# Fitting a Minibinder to a Mixed Surface on Hsp90

This site on Hsp90, a molecular chaperone from Bacillota, posed a problem of mixed chemistry. A binder had to accommodate an aromatic patch, a cluster of acidic side chains and cysteine-bearing loops, all within a single interface. The structures and binding changes described here were computed for each variant, not measured.

Target sequence: MDKKAILEEVKKLIAAGSVCPEAKKAGEDYLASIGTAEEKKAAEALIKELKEDVTSIDGLIAFASSPDGEKAFGKDTAEAVRKQAEEAKAKGEKICICEACRAAAVLLENQDLLLKL

Starting binder, 72 residues: SETIKELLEKFIELAKEKFKGNEELIEEFLRVVRRFGKTGFSKKTIRRYLSPYFSILYRKHKEEEEKKKELQ

Predicted structure:
């Protein structure tokens, strides 16, 4: 993967409907920093944010099944979340299958290239 | 630094933007946001689990839009 491909993945992350506001901001800040002295710092901030935001399928199932998940979602919604996560797991997904999580996983797999740019 | 309230408001605004035209999904998401705000969870926990829930609803929204196109 080269720098052009990394920039496209950051754009996919930003455009994903599922992206959290902080990941979107970090991606936008990174793109704005390209070619400046701030680029490496912005890349580090983006990597840190993505590591905090990627959710494993197993982690989501565990949370949705927990008392904390029932508190957060309500009982009916927590059951719906668990069912959808279990369906994704049955299809072989290891992380959240949304477009934001896929882009984040690609960027994290290539973080050394992102940091060396 | 950003408060929990400010984080939740960002999620609300994102839902209004991304679910534009689907008031049922917006209200469903807002109901959960209000619950997360009452939990005492950290910003990290909120981001970790509210984002996947947003993704589930966004996927539902996109599927509904796709079905509308197939019926036209």

The binder's first helix lay against target Pro21, its second covered target Ala72 and Phe73, and its third reached from target Glu52 past Leu60 to Ile97. Each step tested one swap on the reference, meaning the best design up to that point.

## Step 1. Tyrosine 58 to phenylalanine

With tyrosine 58 changed to phenylalanine, binding was expected to be on par with the reference's. In the third helix, Tyr58 had rested against target Gly17, whereas Phe58 found no lasting partner. Binder Arg59 gained a salt bridge to target Glu93, perhaps offsetting packing lost here and along the first helix. The swap was not kept.

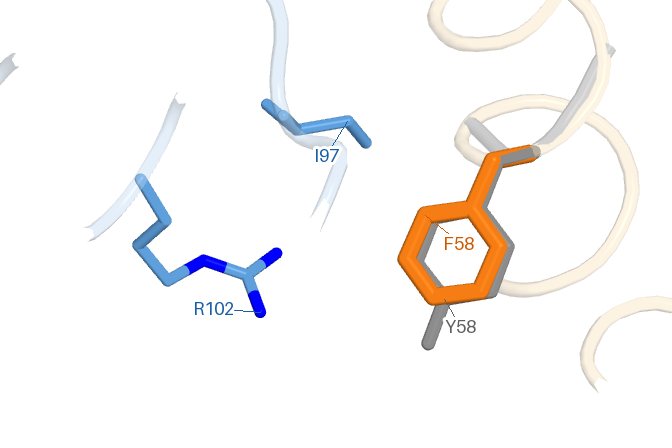
Tyrosine 58 (gray) to phenylalanine (orange), with target Ile97 and Arg102 (blue) and the old binder laid onto the new pose. The close-ups each come from a single predicted structure, whose polar contacts are dashed; the text goes by what most predictions agree on, which may be fewer bonds.

## Step 2. Serine 51 to lysine

Once serine 51 became lysine, the binder was predicted to hold the target as before. The third-helix serine had only grazed target Ser18 and Cys20, while the longer lysine reached target Cys98. The first helix meanwhile lost packing against target Cys20, Pro21 and Glu22, suggesting an even trade. Serine stayed.

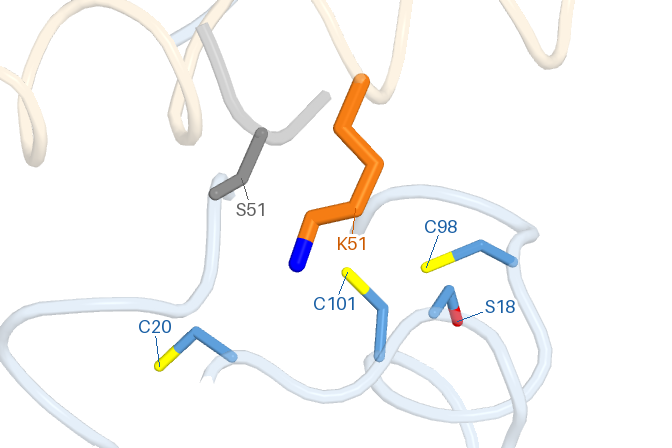
Serine 51 to lysine, with target Ser18, Cys20, Cys98 and Cys101.

## Step 3. Phenylalanine 54 to threonine

Swapping phenylalanine 54 to threonine made the modelled binding neither tighter nor looser. This third-helix ring had leaned on target Ser18, and the small, polar threonine kept no regular contact. Binder Arg48 added a hydrogen bond to the backbone of target Glu52, which may have compensated. The reference was unchanged.

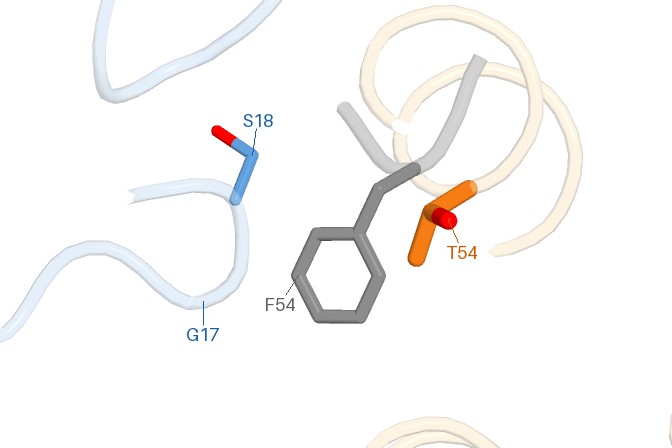
Phenylalanine 54 to threonine, with target Gly17 and Ser18.

## Step 4. Valine 32 to phenylalanine

After the swap of valine 32 to phenylalanine, predicted binding deteriorated sharply. Val32, in the second helix, had fitted against target Phe73. The variant could not be placed reliably on the target, so its contacts were unknown. A plausible inference was that a space suited to compact valine could not take a bulky ring. Valine was retained.

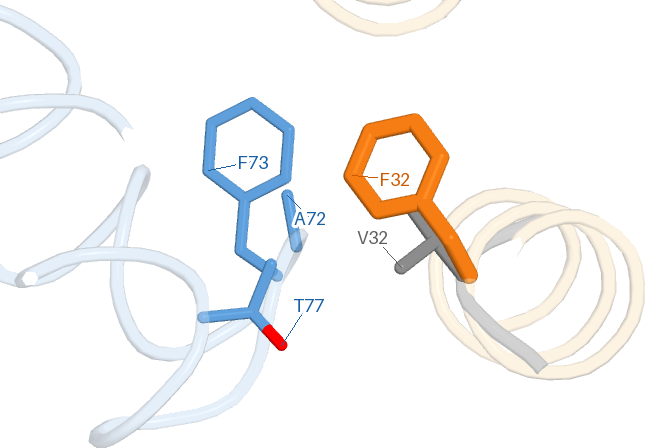
Valine 32 to phenylalanine, laid onto the earlier design's pose, with target Ala72, Phe73 and Thr77.

## Step 5. Phenylalanine 41 to leucine

No effect on affinity was expected from changing phenylalanine 41 to leucine. From the loop between the second and third helices, either side chain lay against target Phe63 and Asp68, although some first-helix packing disappeared in the variant. An aliphatic group apparently served about as well as a ring. The swap was set aside.

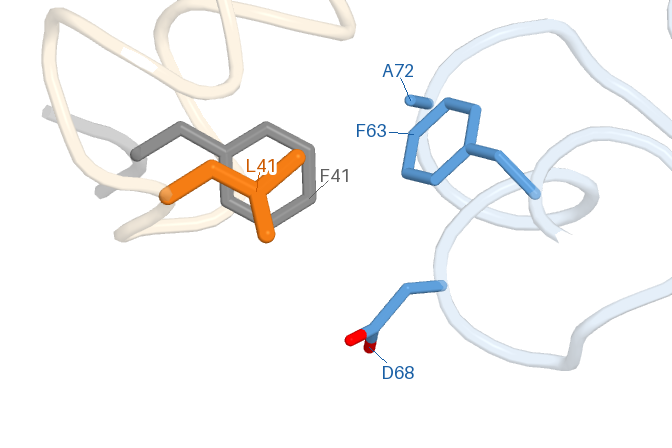
Phenylalanine 41 to leucine, with target Phe63, Asp68 and Ala72.

## Step 6. Glutamate 2 to methionine

With methionine in place of glutamate 2, the binder was predicted to match the reference. Glu2, in the loop opening the chain, had put a negative charge near target Glu22. Methionine removed that charge and met target Pro21, but binder Phe11 and Lys18 lost their packing, possibly cancelling any benefit. Glutamate stayed.

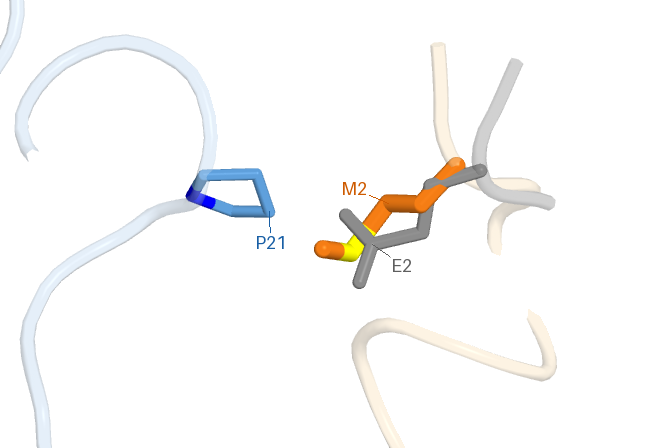
Glutamate 2 to methionine, with target Pro21 and the old binder laid onto the new pose.

## Step 7. Arginine 47 to glutamine

For the arginine 47 to glutamine variant, expected binding was level with the reference's. From the third helix, Arg47 had touched target Glu22 and formed salt bridges with target Glu49, Glu52 and Asp53. Neutral glutamine instead met target Cys20 in a shifted pose, and binder Lys44 paired with target Glu52.

Salt bridges carry a cost in lost hydration, which, together with the help from lysine, may explain why those of Arg47 seemed dispensable. The swap was not adopted.

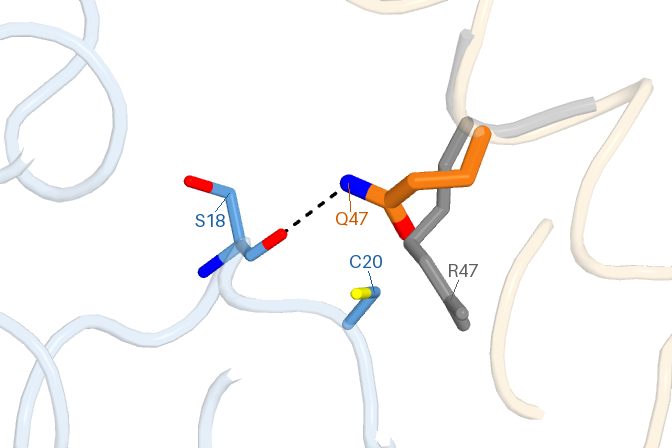
Arginine 47 to glutamine, with target Ser18 and Cys20 and the old binder laid onto the new pose.

## Step 8. Phenylalanine 54 to tyrosine

Once phenylalanine 54 became tyrosine, the modelled binder held the target much as before. Both rings lay against target Ser18, and the added hydroxyl found no hydrogen-bonding partner on the target. Binder Pro52 lost touch with target Thr55 at no evident cost. Phenylalanine remained.

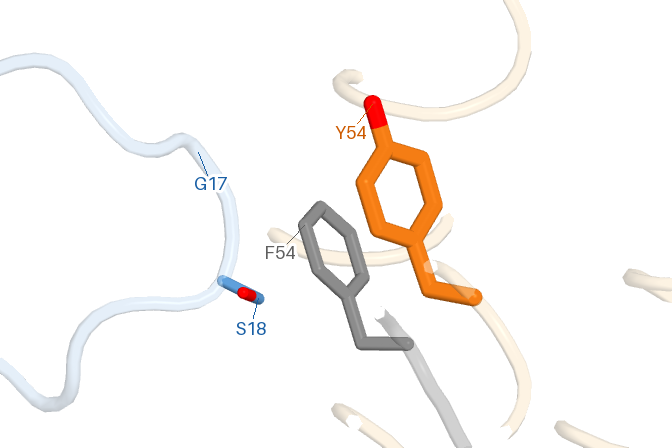
Phenylalanine 54 to tyrosine, with target Gly17 and Ser18.

## Step 9. Phenylalanine 54 to glutamine

Changing phenylalanine 54 to glutamine was predicted to make neither a tighter nor a looser binder. Glutamine gave up the contact with target Ser18, binder Ile56 reached target Ile95, and the first helix shed some packing. Since threonine, tyrosine and glutamine all fared alike, position 54 probably contributed little in this design. The reference stood.

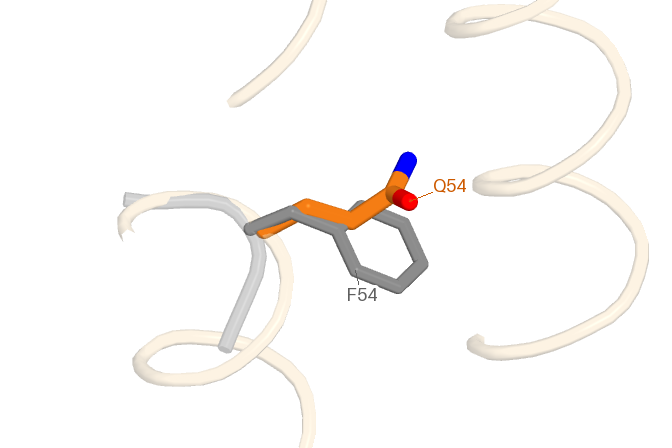
Phenylalanine 54 to glutamine, with the old binder laid onto the new pose.

## Step 10. Arginine 59 to leucine

Computed binding remained comparable after the swap of arginine 59 to leucine. In the third helix, Arg59 had rested on target Ile97 while sitting near the like charge of target Lys91. Leucine merely brushed target Glu93 and Lys94, and the pose moved. Any relief of repulsion may have been balanced by lost packing. Arginine was kept.

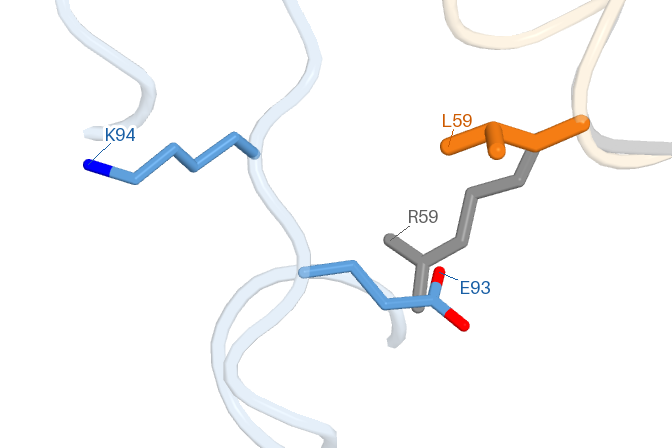
Arginine 59 to leucine, with target Glu93 and Lys94 and the old binder laid onto the new pose.

## Step 11. Leucine 14 to isoleucine

The expected effect of leucine 14 to isoleucine on affinity was negligible. Both isomers presented a hydrophobic surface from the first helix to target Pro21, so the branching seemed unimportant. Some packing lapsed elsewhere, including that of binder Tyr53 against target Val81. The starting design remained the reference.

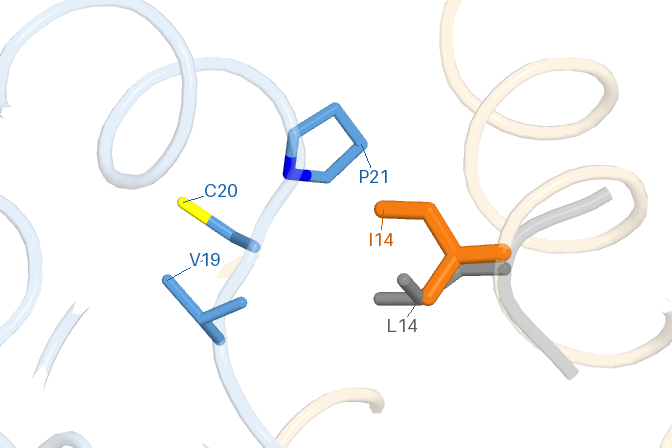
Leucine 14 to isoleucine, with target Val19, Cys20 and Pro21.

## Step 12. Lysine 43 to arginine

With arginine in place of lysine 43, the binder was predicted to outbind the reference. Lys43, early in the third helix, had lacked a consistent partner, but Arg43 formed a salt bridge with target Glu22. Neighbouring binder Lys44 also paired with target Glu49 and Glu52, while some first-helix packing was lost.

Because the charge was unchanged, the gain plausibly came from the longer reach and broad guanidinium group of arginine, which suit a carboxylate. This variant became the reference.

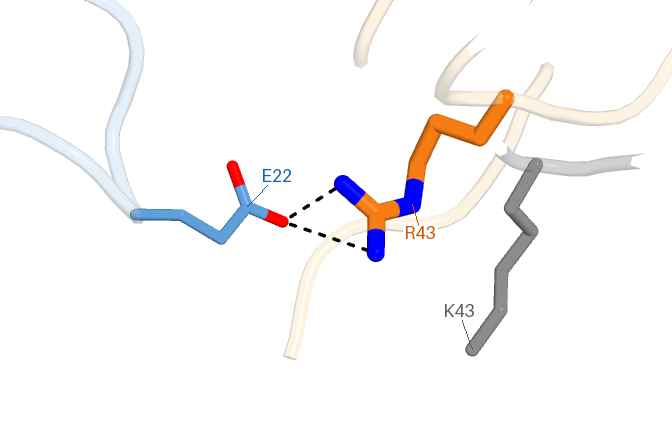
Lysine 43 to arginine, with target Glu22.

## Step 13. Arginine 47 to histidine

For the arginine 47 to histidine variant, binding was expected to be stronger than the reference's. Arg47 had by now been lying against target Cys20 and pairing with target Glu22. Histidine fitted against target Cys20 and Asp53, binder Lys44 switched from target Glu52 to Glu22, and binder Lys10 gained a hydrogen bond to the backbone of target Val19.

With binder Arg43 and Lys44 supplying charge, a compact ring may have been more useful here than another long cation. Glutamine had already suggested that this charge was expendable. His47 was carried forward with Arg43.

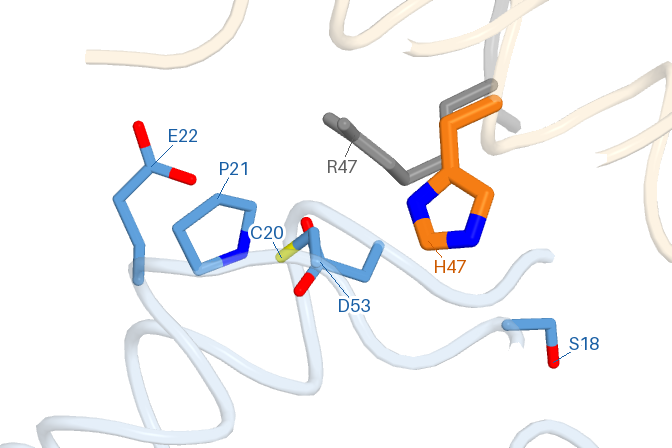
Arginine 47 to histidine, with target Ser18, Cys20, Pro21, Glu22 and Asp53.

## Step 14. Arginine 48 to lysine

Once arginine 48 became lysine, the binder was predicted to hold the target more loosely. This third-helix arginine had hydrogen-bonded to the backbone of target Glu52 and lain along target Asp53 and Thr55. Lysine kept only the contact with Thr55. The position therefore seemed to depend on the shape and hydrogen bonding of guanidinium, beyond its charge. Arginine was retained.

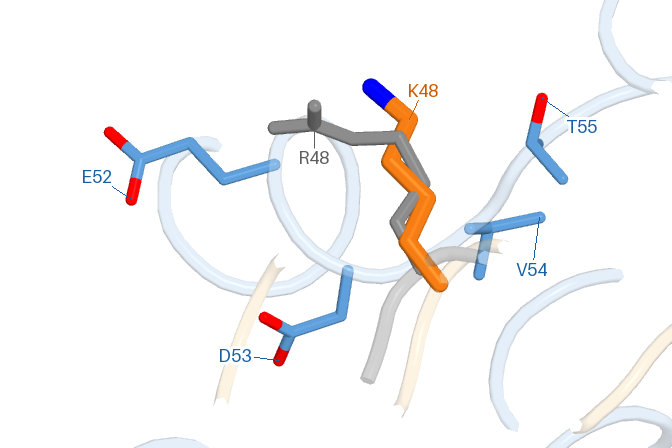
Arginine 48 to lysine, with target Glu52, Asp53, Val54 and Thr55.

## Step 15. Lysine 18 to glutamate

Swapping lysine 18 to glutamate gave a looser predicted binder than the reference. There, Lys18 of the first helix had formed a salt bridge with target Glu99, whereas Glu18 made no persistent contact. Reversing the charge probably replaced attraction with repulsion, although hydrogen bonds from binder Ser55 and Arg59 to the target backbone also vanished. The swap was discarded.

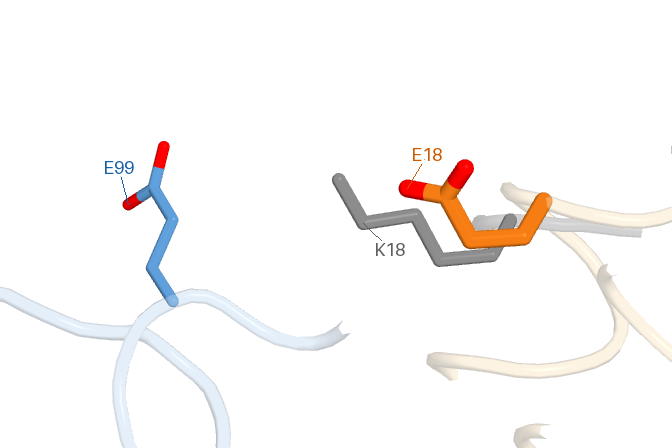
Lysine 18 to glutamate, with target Glu99.

## Step 16. Serine 51 to glutamine

After the swap of serine 51 to glutamine, modelled binding deteriorated. Serine had scarcely reached target Cys98 and Cys101, while glutamine pressed against both and hydrogen-bonded to the side chain and backbone of target Ser18. Binder Lys44 lost its salt bridge to target Glu22, but the contacts did not clearly explain the decline. Nor did size alone, since lysine had been tolerated in the starting design. Serine stayed.

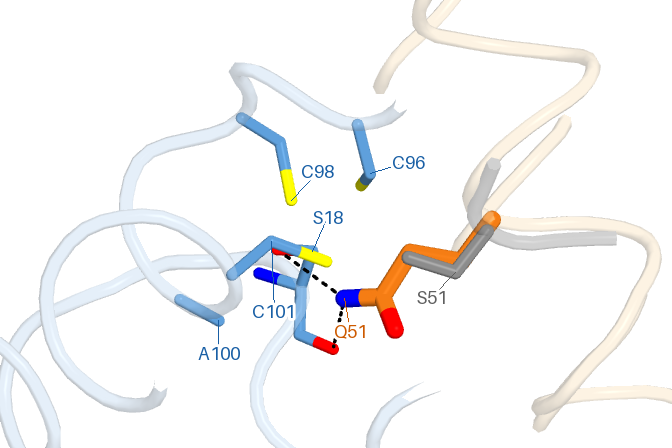
Serine 51 to glutamine, with target Ser18, Cys96, Cys98, Ala100 and Cys101.

## Step 17. Proline 52 to alanine

The predicted effect of proline 52 to alanine on affinity was beneficial. Both residues touched target Leu60 from within the third helix. In the variant, binder Tyr49 also reached that leucine, and binder Leu14 and Lys18 settled against target Glu99, while binder Ile56 left target Ile95.

Proline lacks the amide hydrogen that a regular helix requires, so alanine may have helped by letting the helix seat its other side chains better. The swap was adopted.

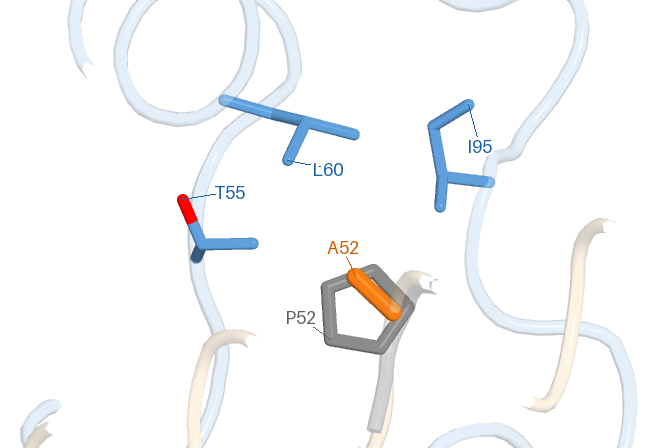
Proline 52 to alanine, with target Thr55, Leu60 and Ile95.

## What the predictions favored at this site

The best design combined lysine 43 to arginine, arginine 47 to histidine and proline 52 to alanine, and it was predicted to bind far better than the start.

Final sequence: SETIKELLEKFIELAKEKFKGNEELIEEFLRVVRRFGKTGFSRKTIHRYLSAYFSILYRKHKEEEEKKKELQ

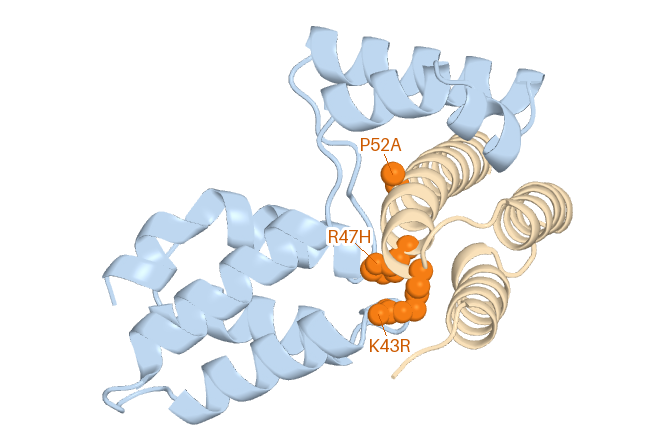
The final complex, with the target in pale blue, the binder in pale orange and the side chains that differ from the start as orange spheres.

Over the nonpolar patch, the predictions favored compact Val32 against target Phe73 and helix-forming Ala52 against target Leu60. Binder Phe36, Tyr49 and Tyr53 added aromatic packing around them, although these were never varied. Positions 14 and 41 each accepted another hydrophobic residue, and positions 2, 54, 58 and 59 tolerated the swaps tried in the starting design.

Facing the acidic residues, the predictions favored carefully placed cations: binder Arg43 at target Glu22, binder Lys18 at target Glu99, and binder Arg48 at the backbone of target Glu52. Binder Lys44, also untested, ended up paired with target Glu49 and Asp53. Position 47 did best with histidine, which in the final complex hydrogen-bonded to the backbone of target Ser18.

The choices to avoid, by the same predictions, were a bulky ring at binder position 32, an acid at 18, lysine at 48, glutamine at 51 and proline at 52. The surface appeared to reward a snug hydrophobic fit and well-aimed positive charges more than the mere addition of contacts.